Mutational analysis of a nanobody designed against a ribonuclease P protein

The target was the ribonuclease P protein component from an unclassified member of the Bacteroidota.

Target sequence: MLLTFKKLEHLKSRKSINLLITEGNAFVVFPIKTRWIIVSEAQEVSVKCAFSVPKRKFKKAVDRNYIKRIMREAYRLNKENLLTLFNNKDQKLHLLLTFIGDEMLNYKEIESKIILTLQRLIKLNEKNINSNSDTVS

Starting nanobody (VHH), numbered sequentially and not by an antibody scheme: DVQLQASGGGSVQAGGSLRLSCVASQNISEFPYMGWYRQVPGSQRERVALIDDVGTRYAGSVEGRFTISRDNAKNSIYLQMNNLKPEDSAVYYCRAYKDGFYWGQGTQVTVSS

The two are predicted to dock like this:
Amino acid sequence: MLLTFKKLEHLKSRKSINLLITEGNAFVVFPIKTRWIIVSEAQEVSVKCAFSVPKRKFKKAVDRNYIKRIMREAYRLNKENLLTLFNNKDQKLHLLLTFIGDEMLNYKEIESKIILTLQRLIKLNEKNINSNSDTVS
Amino acid sequence: DVQLQASGGGSVQAGGSLRLSCVASQNISEFPYMGWYRQVPGSQRERVALIDDVGTRYAGSVEGRFTISRDNAKNSIYLQMNNLKPEDSAVYYCRAYKDGFYWGQGTQVTVSS
Repeated sequence: MLLTFKKLEHLKSRKSINLLITEGNAFVVFPIKTRWIIVSEAQEVSVKCAFSVPKRKFKKAVDRNYIKRIMREAYRLNKENLLTLFNNKDQKLHLLLTFIGDEMLNYKEIESKIILTLQRLIKLNEKNINSNSDTVS
Repeated sequence: DVQLQASGGGSVQAGGSLRLSCVASQNISEFPYMGWYRQVPGSQRERVALIDDVGTRYAGSVEGRFTISRDNAKNSIYLQMNNLKPEDSAVYYCRAYKDGFYWGQGTQVTVSS
């Protein structure tokens, strides 16, 4: 089992991110806002994820990059149960994790919130995936 | 358009206790974050206590002396402040997150030596 966050797992498409923002589901485990959407399109990985730290709250790029880096690291180390839920299914998951706080946090603080976020995503989706939702095709 | 109303401030001798209340205009059961902040003139507001999905957390300077709690039925959070010290004197504000941040009006706490 590899604890990596590969390029294929990065959500990069402007269209996909815009769809998440406009049509996706959302919840908050403060200070992490999660937007998520189930998609049926072909993709090589079960889950694609993007991370955002808005400029309005952190003017210095170094601060934004630090928060983004520790969010990504926490996700990388804790994502496996979420990926397993979607493994070998027609349904795929797109995520956007946004830092909505205005105070700097350390790694342990961020990791505890990412873990809870991932657990909530699993709980929200375990019945839908188990019900064999049909794809539109 | 969440409105927060803080109250319960006042004057007390060092070693005394006060209980602050913050009442929200909406149901707080689904709020992801609520907290208490304080500010002395000339300084930035500092967080002293919070309650969220993980639980409660406190600033080191108040840990063991202050307790945050929430009563969903009254749409309220509280700050029980025990063993108060002169350095706890400040304007205290409650803050909440729902779809953005909201602040309450301040309530003054003054601790005399």

Every structure and every effect on binding described here was computed, and none was measured.

1. The nanobody mutation R95H, in CDR3, was predicted to weaken binding. R95 had formed a salt bridge with D102 in a target loop, and with histidine the binder could not be placed reliably. Histidine is shorter and mostly uncharged at neutral pH, so it probably could not sustain that pairing. The starting design remained the running best.

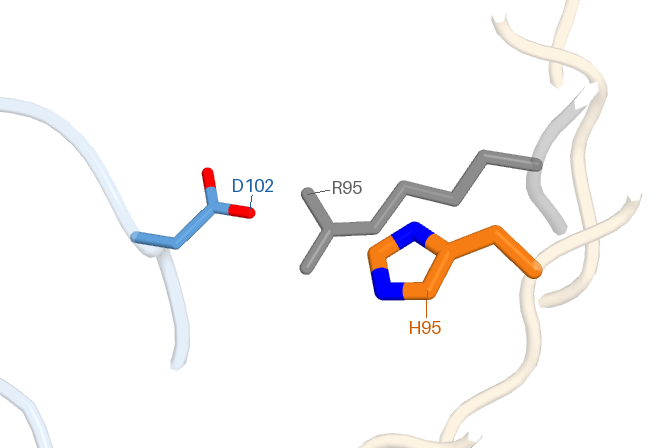
R95H beside target D102, with the old side chain in gray, the new one in orange and target residues in blue. These views use one predicted model apiece and draw its polar contacts as dashes; the discussion ignores those that don't recur across predictions.

2. With V54L/R95K, predicted affinity increased, and this variant became the running best. In CDR2, V54 had touched only K113 of a target helix, whereas the longer leucine also reached S112 and L116. K95 kept the salt bridge to target D102 and added one to E103, while binder F101 gained contact with target G101. Both fuller packing and better charge pairing may have helped, but the step did not separate them.

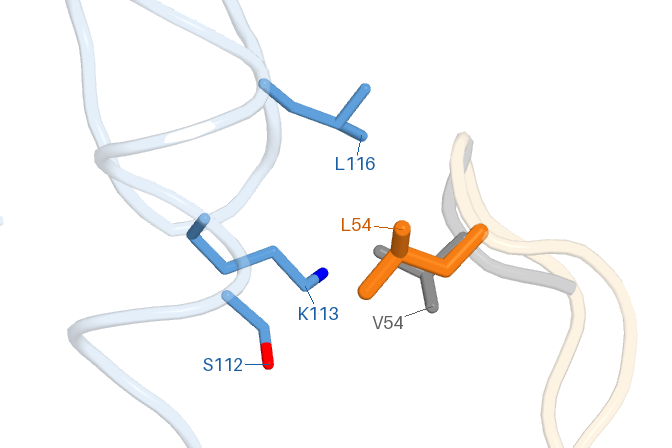
V54L with target S112, K113 and L116.

3. L54M/Y97F was disfavored by the calculation and was not kept. Methionine still lay against target K113 and L116 but lost S112. In CDR3, F97 contacted target F30 and I100 just as the tyrosine had. Binder D53 gained a salt bridge to target K113, which was evidently not enough to compensate. The cost may have come from the more flexible methionine, the missing tyrosine hydroxyl, or both.

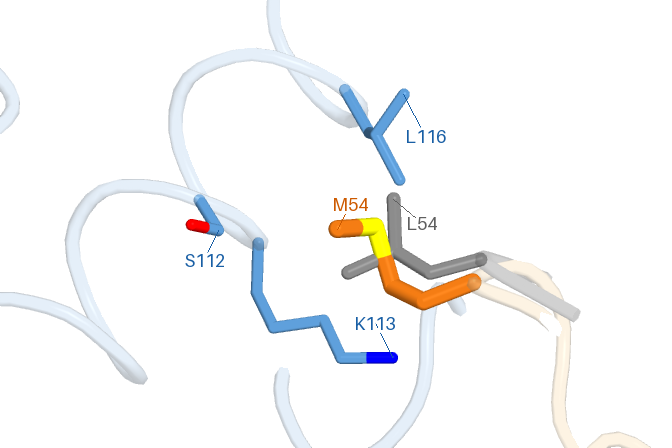
L54M next to target S112, K113 and L116.

4. K95H was predicted to bind far worse than the running best. The lysine had paired with target D102 and E103, and its replacement left no dependable model of the complex. Together with step 1, this suggested that the acidic loop calls for a long, positively charged side chain at binder position 95, and the lysine stayed.

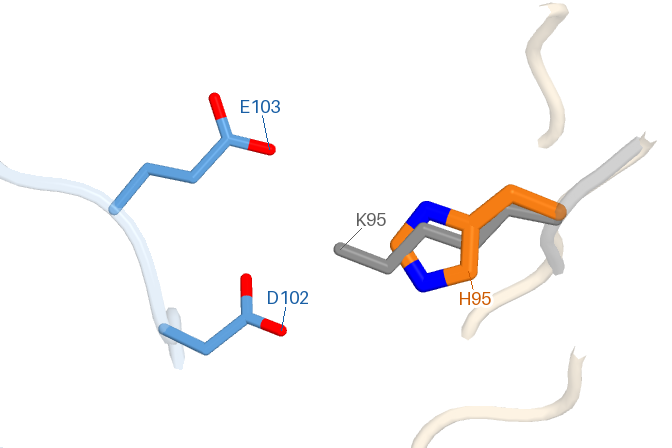
K95H laid onto the earlier design's pose, with target D102 and E103.

5. Y33R/D52F/L54W was computed to be strongly unfavorable and was discarded. Beforehand, Y33 in CDR1 had rested on target F30, D52 in CDR2 had formed a salt bridge with target K113, and L54 had packed against the same helix. The variant's placement was too uncertain to assign contacts. A charge beside an aromatic ring, a lost ion pair and a bulky tryptophan were all plausible causes.

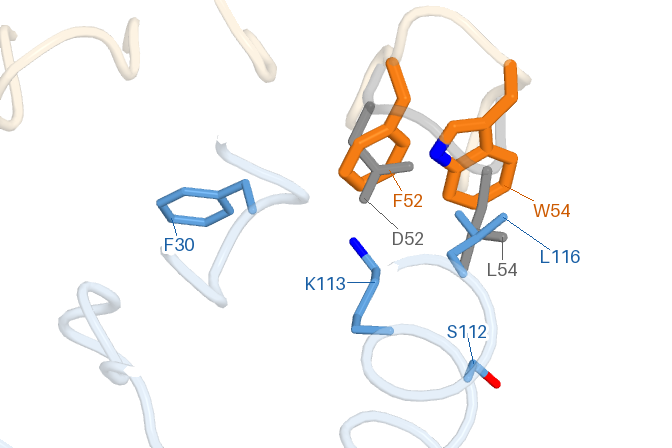
L54W and D52F laid onto the earlier design's pose, with target F30, S112, K113 and L116.

6. After F101N in CDR3, predicted binding was much weaker, and the running best stood. The binder's phenylalanine had contacted target F30, K57, G101 and D102, whereas the asparagine variant found no well-defined position. A small polar amide was probably a poor substitute for the nonpolar surface that had covered this patch.

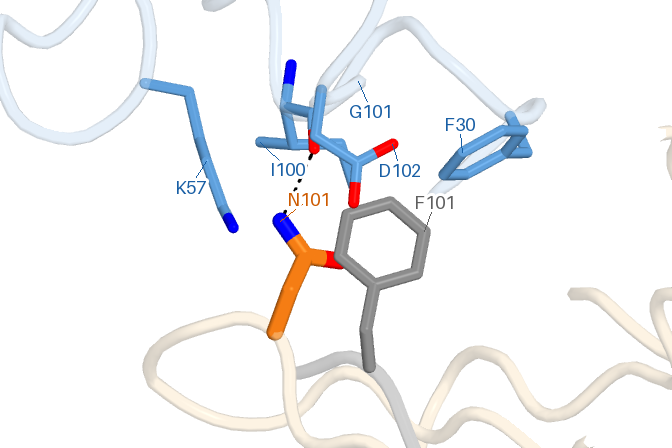
F101N among target F30, K57, I100, G101 and D102.

7. L50W, in CDR2, was favored by the calculation and was carried forward. Neither leucine nor tryptophan made a consistent contact with the target, so the contacts did not explain the gain. An indirect effect, such as support for neighboring binder side chains, was possible but not demonstrated.

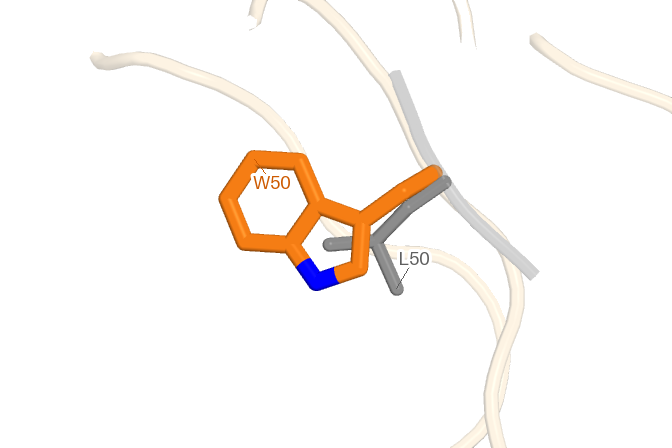
L50W, with no target residue close enough to be drawn.

8. Y33F/G100R/F101L was predicted to bind better and became the running best. Binder F33 kept the contact with target F30, suggesting that this packing did not need the hydroxyl. Binder L101 still met target F30, G101 and D102, though no longer K57, and binder position 100 made no lasting contact as either glycine or arginine. Elsewhere, framework residue R47 gained a salt bridge to target E109. No single mutation could be credited.

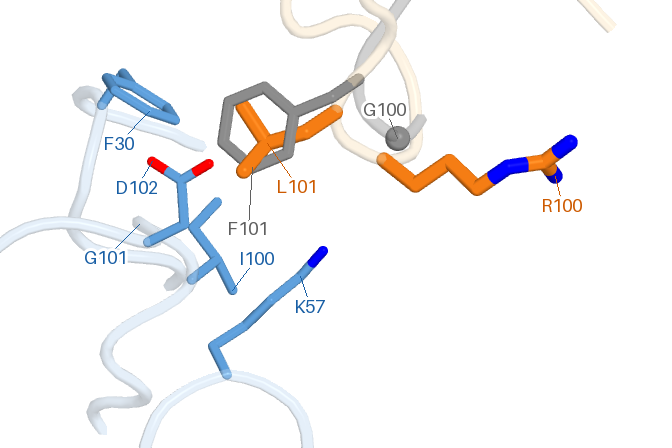
F101L and G100R with target F30, K57, I100, G101 and D102.

9. With D53L/L54S in CDR2, predicted affinity decreased sharply, and neither mutation was kept. L53 touched target V29 as the aspartate had. Serine replaced the packing of L54 on target K113 and L116 with a hydrogen bond to K113. That bond may have been a poor exchange for nonpolar contact, although removing the charge of D53 could also have mattered.

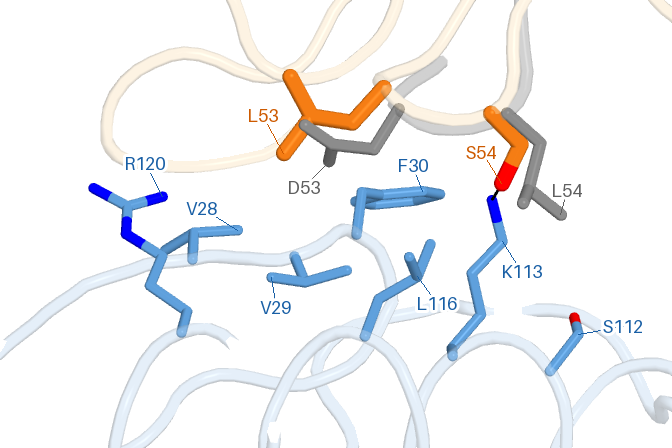
D53L and L54S with target V28, V29, F30, S112, K113, L116 and R120.

10. L101R was strongly disfavored by the calculation, so the leucine was retained. Arginine contacted target D102 and formed a salt bridge with it, but gave up target F30 and G101 and came near the positive charge of target K57. In addition, binder R57 approached the similarly charged target K113, and binder K95 lost its bridge to target E103. The new ion pair apparently could not offset the repulsion and lost contacts.

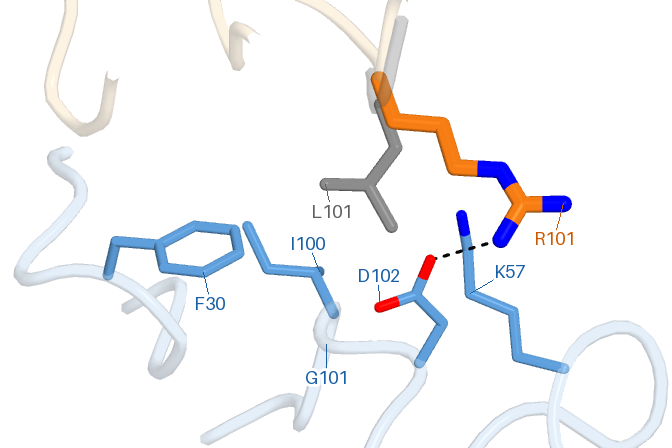
L101R with target F30, K57, I100, G101 and D102.

11. D53T/L54F was predicted to bind much worse and was set aside. Threonine did not maintain the contact of D53 with target V29, and phenylalanine reached target L116 but no longer K113. A larger hydrophobic side chain had thus touched less of the helix, perhaps because a rigid ring fitted it less well than leucine. Either loss could have contributed.

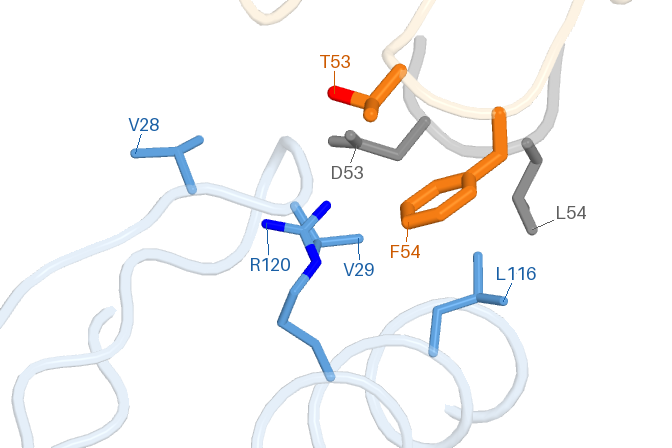
L54F and D53T, with the old binder laid onto the new pose, beside target V28, V29, L116 and R120.

12. For D53Y/L101F, predicted binding was far weaker, leaving the running best unchanged. D53 had lain against target V29, and L101 against target F30, G101 and D102, but the variant could not be positioned with confidence. Because earlier designs had accommodated F101, the bulky tyrosine was the likelier cause, though it was not tested alone.

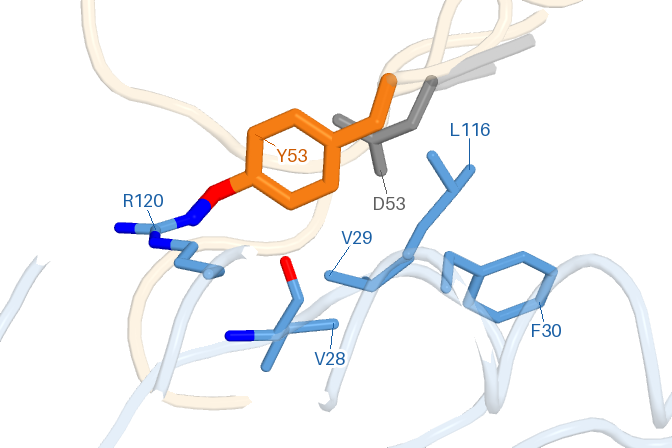
D53Y near target V28, V29, F30, L116 and R120.

13. F33R was computed to be highly unfavorable and was dropped. Arginine still touched target F30, so a lost contact did not account for the result. Since tyrosine and phenylalanine had both served here, the site probably preferred an aromatic ring to a flexible, charged group that is costly to remove from water. The same mutation may therefore have contributed to the outcome of step 5.

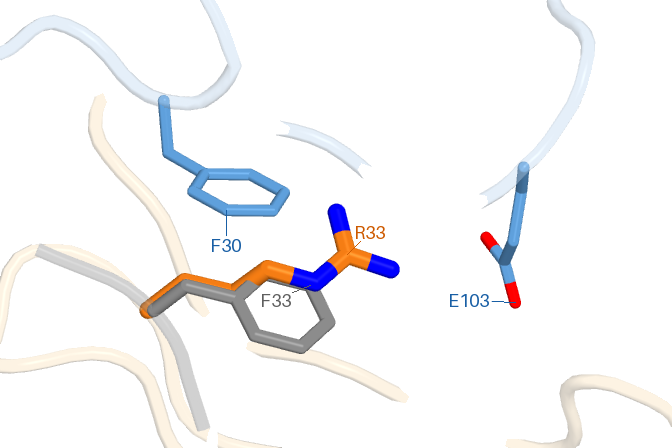
F33R with target F30 and E103.

14. D52E/L54Y/L101M greatly decreased predicted affinity and was not adopted. E52 preserved the salt bridge to target K113, but Y54 held only target L116, as phenylalanine had in step 11. M101 kept target F30 while losing G101 and D102, and binder D53 lost contact with target V29. Packing had thinned in both CDR2 and CDR3, so the decline could not be traced to one mutation.

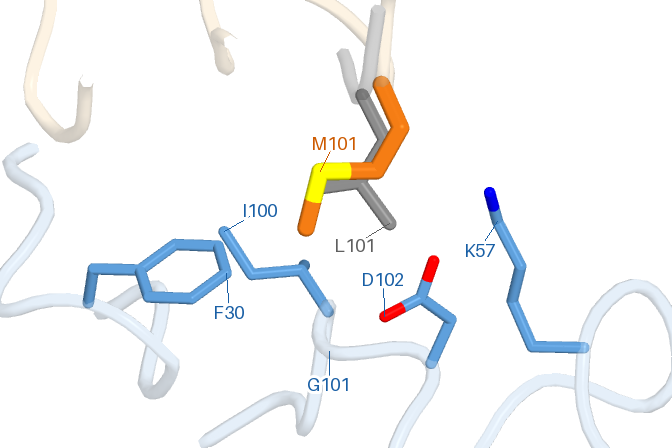
L101M beside target F30, K57, I100, G101 and D102.

15. L101N was predicted to bind far worse and was rejected. Asparagine exchanged the leucine's packing for a hydrogen bond to the backbone of target I100, and the nanobody shifted on the target. Binder D52 now hydrogen-bonded to the backbone of target F30, while binder D53 touched target F27 and made a backbone-to-backbone hydrogen bond with target V28. Meanwhile, target E103 lost its hydrogen bond and packing with framework Y37 and its salt bridge with framework R47. As in step 6, a nonpolar residue at binder position 101 appeared to help hold the nanobody in place.

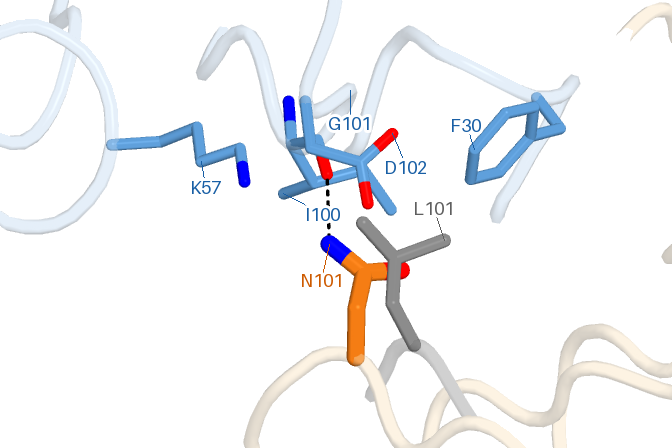
L101N with target F30, K57, I100, G101 and D102.

The best design overall came from step 8 and carried Y33F/L50W/V54L/R95K/G100R/F101L. It was predicted to bind far better than the starting nanobody, and its interface was modelled with confidence.

Final sequence: DVQLQASGGGSVQAGGSLRLSCVASQNISEFPFMGWYRQVPGSQRERVAWIDDLGTRYAGSVEGRFTISRDNAKNSIYLQMNNLKPEDSAVYYCKAYKDRLYWGQGTQVTVSS

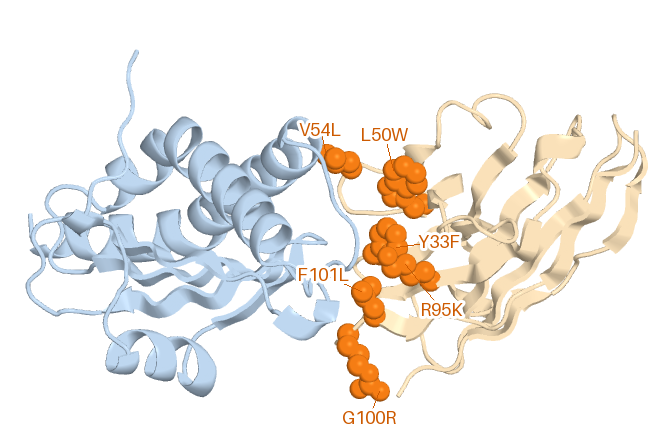
The whole final complex, with the target in pale blue, the binder in pale orange and side chains that differ from the start as orange spheres.

Taken together, the predictions favored a binder that combined nonpolar packing around target F30 with complementary charges nearby. Binder F33, Y97 and L101 all met that ring, with Y97 also touching target V28 and I100, and binder P32 touching V28. The preferred side chains were aromatic at position 33 and leucine or phenylalanine at position 101. The target's acidic D102 and E103 were matched by binder K95, supported by the hydrogen bond from Y37 to target E103 and the salt bridges from R47 to target E103 and E109. Along the target helix, the favored design placed an acidic D52 against K113 and the medium-sized, nonpolar L54 against K113 and L116, while binder D53 rested on target V29. Tryptophan was also preferred to leucine at binder position 50, for reasons the contacts did not reveal.

The predictions argued against histidine at binder position 95, arginine at 33, and asparagine or arginine at 101. They also disfavored every variant that replaced D53 or put serine, methionine or an aromatic residue at 54, although those mutations were only tested in combination. In these calculations, a new hydrogen bond or salt bridge did not rescue variants that gave up packing on target F30 or the helix.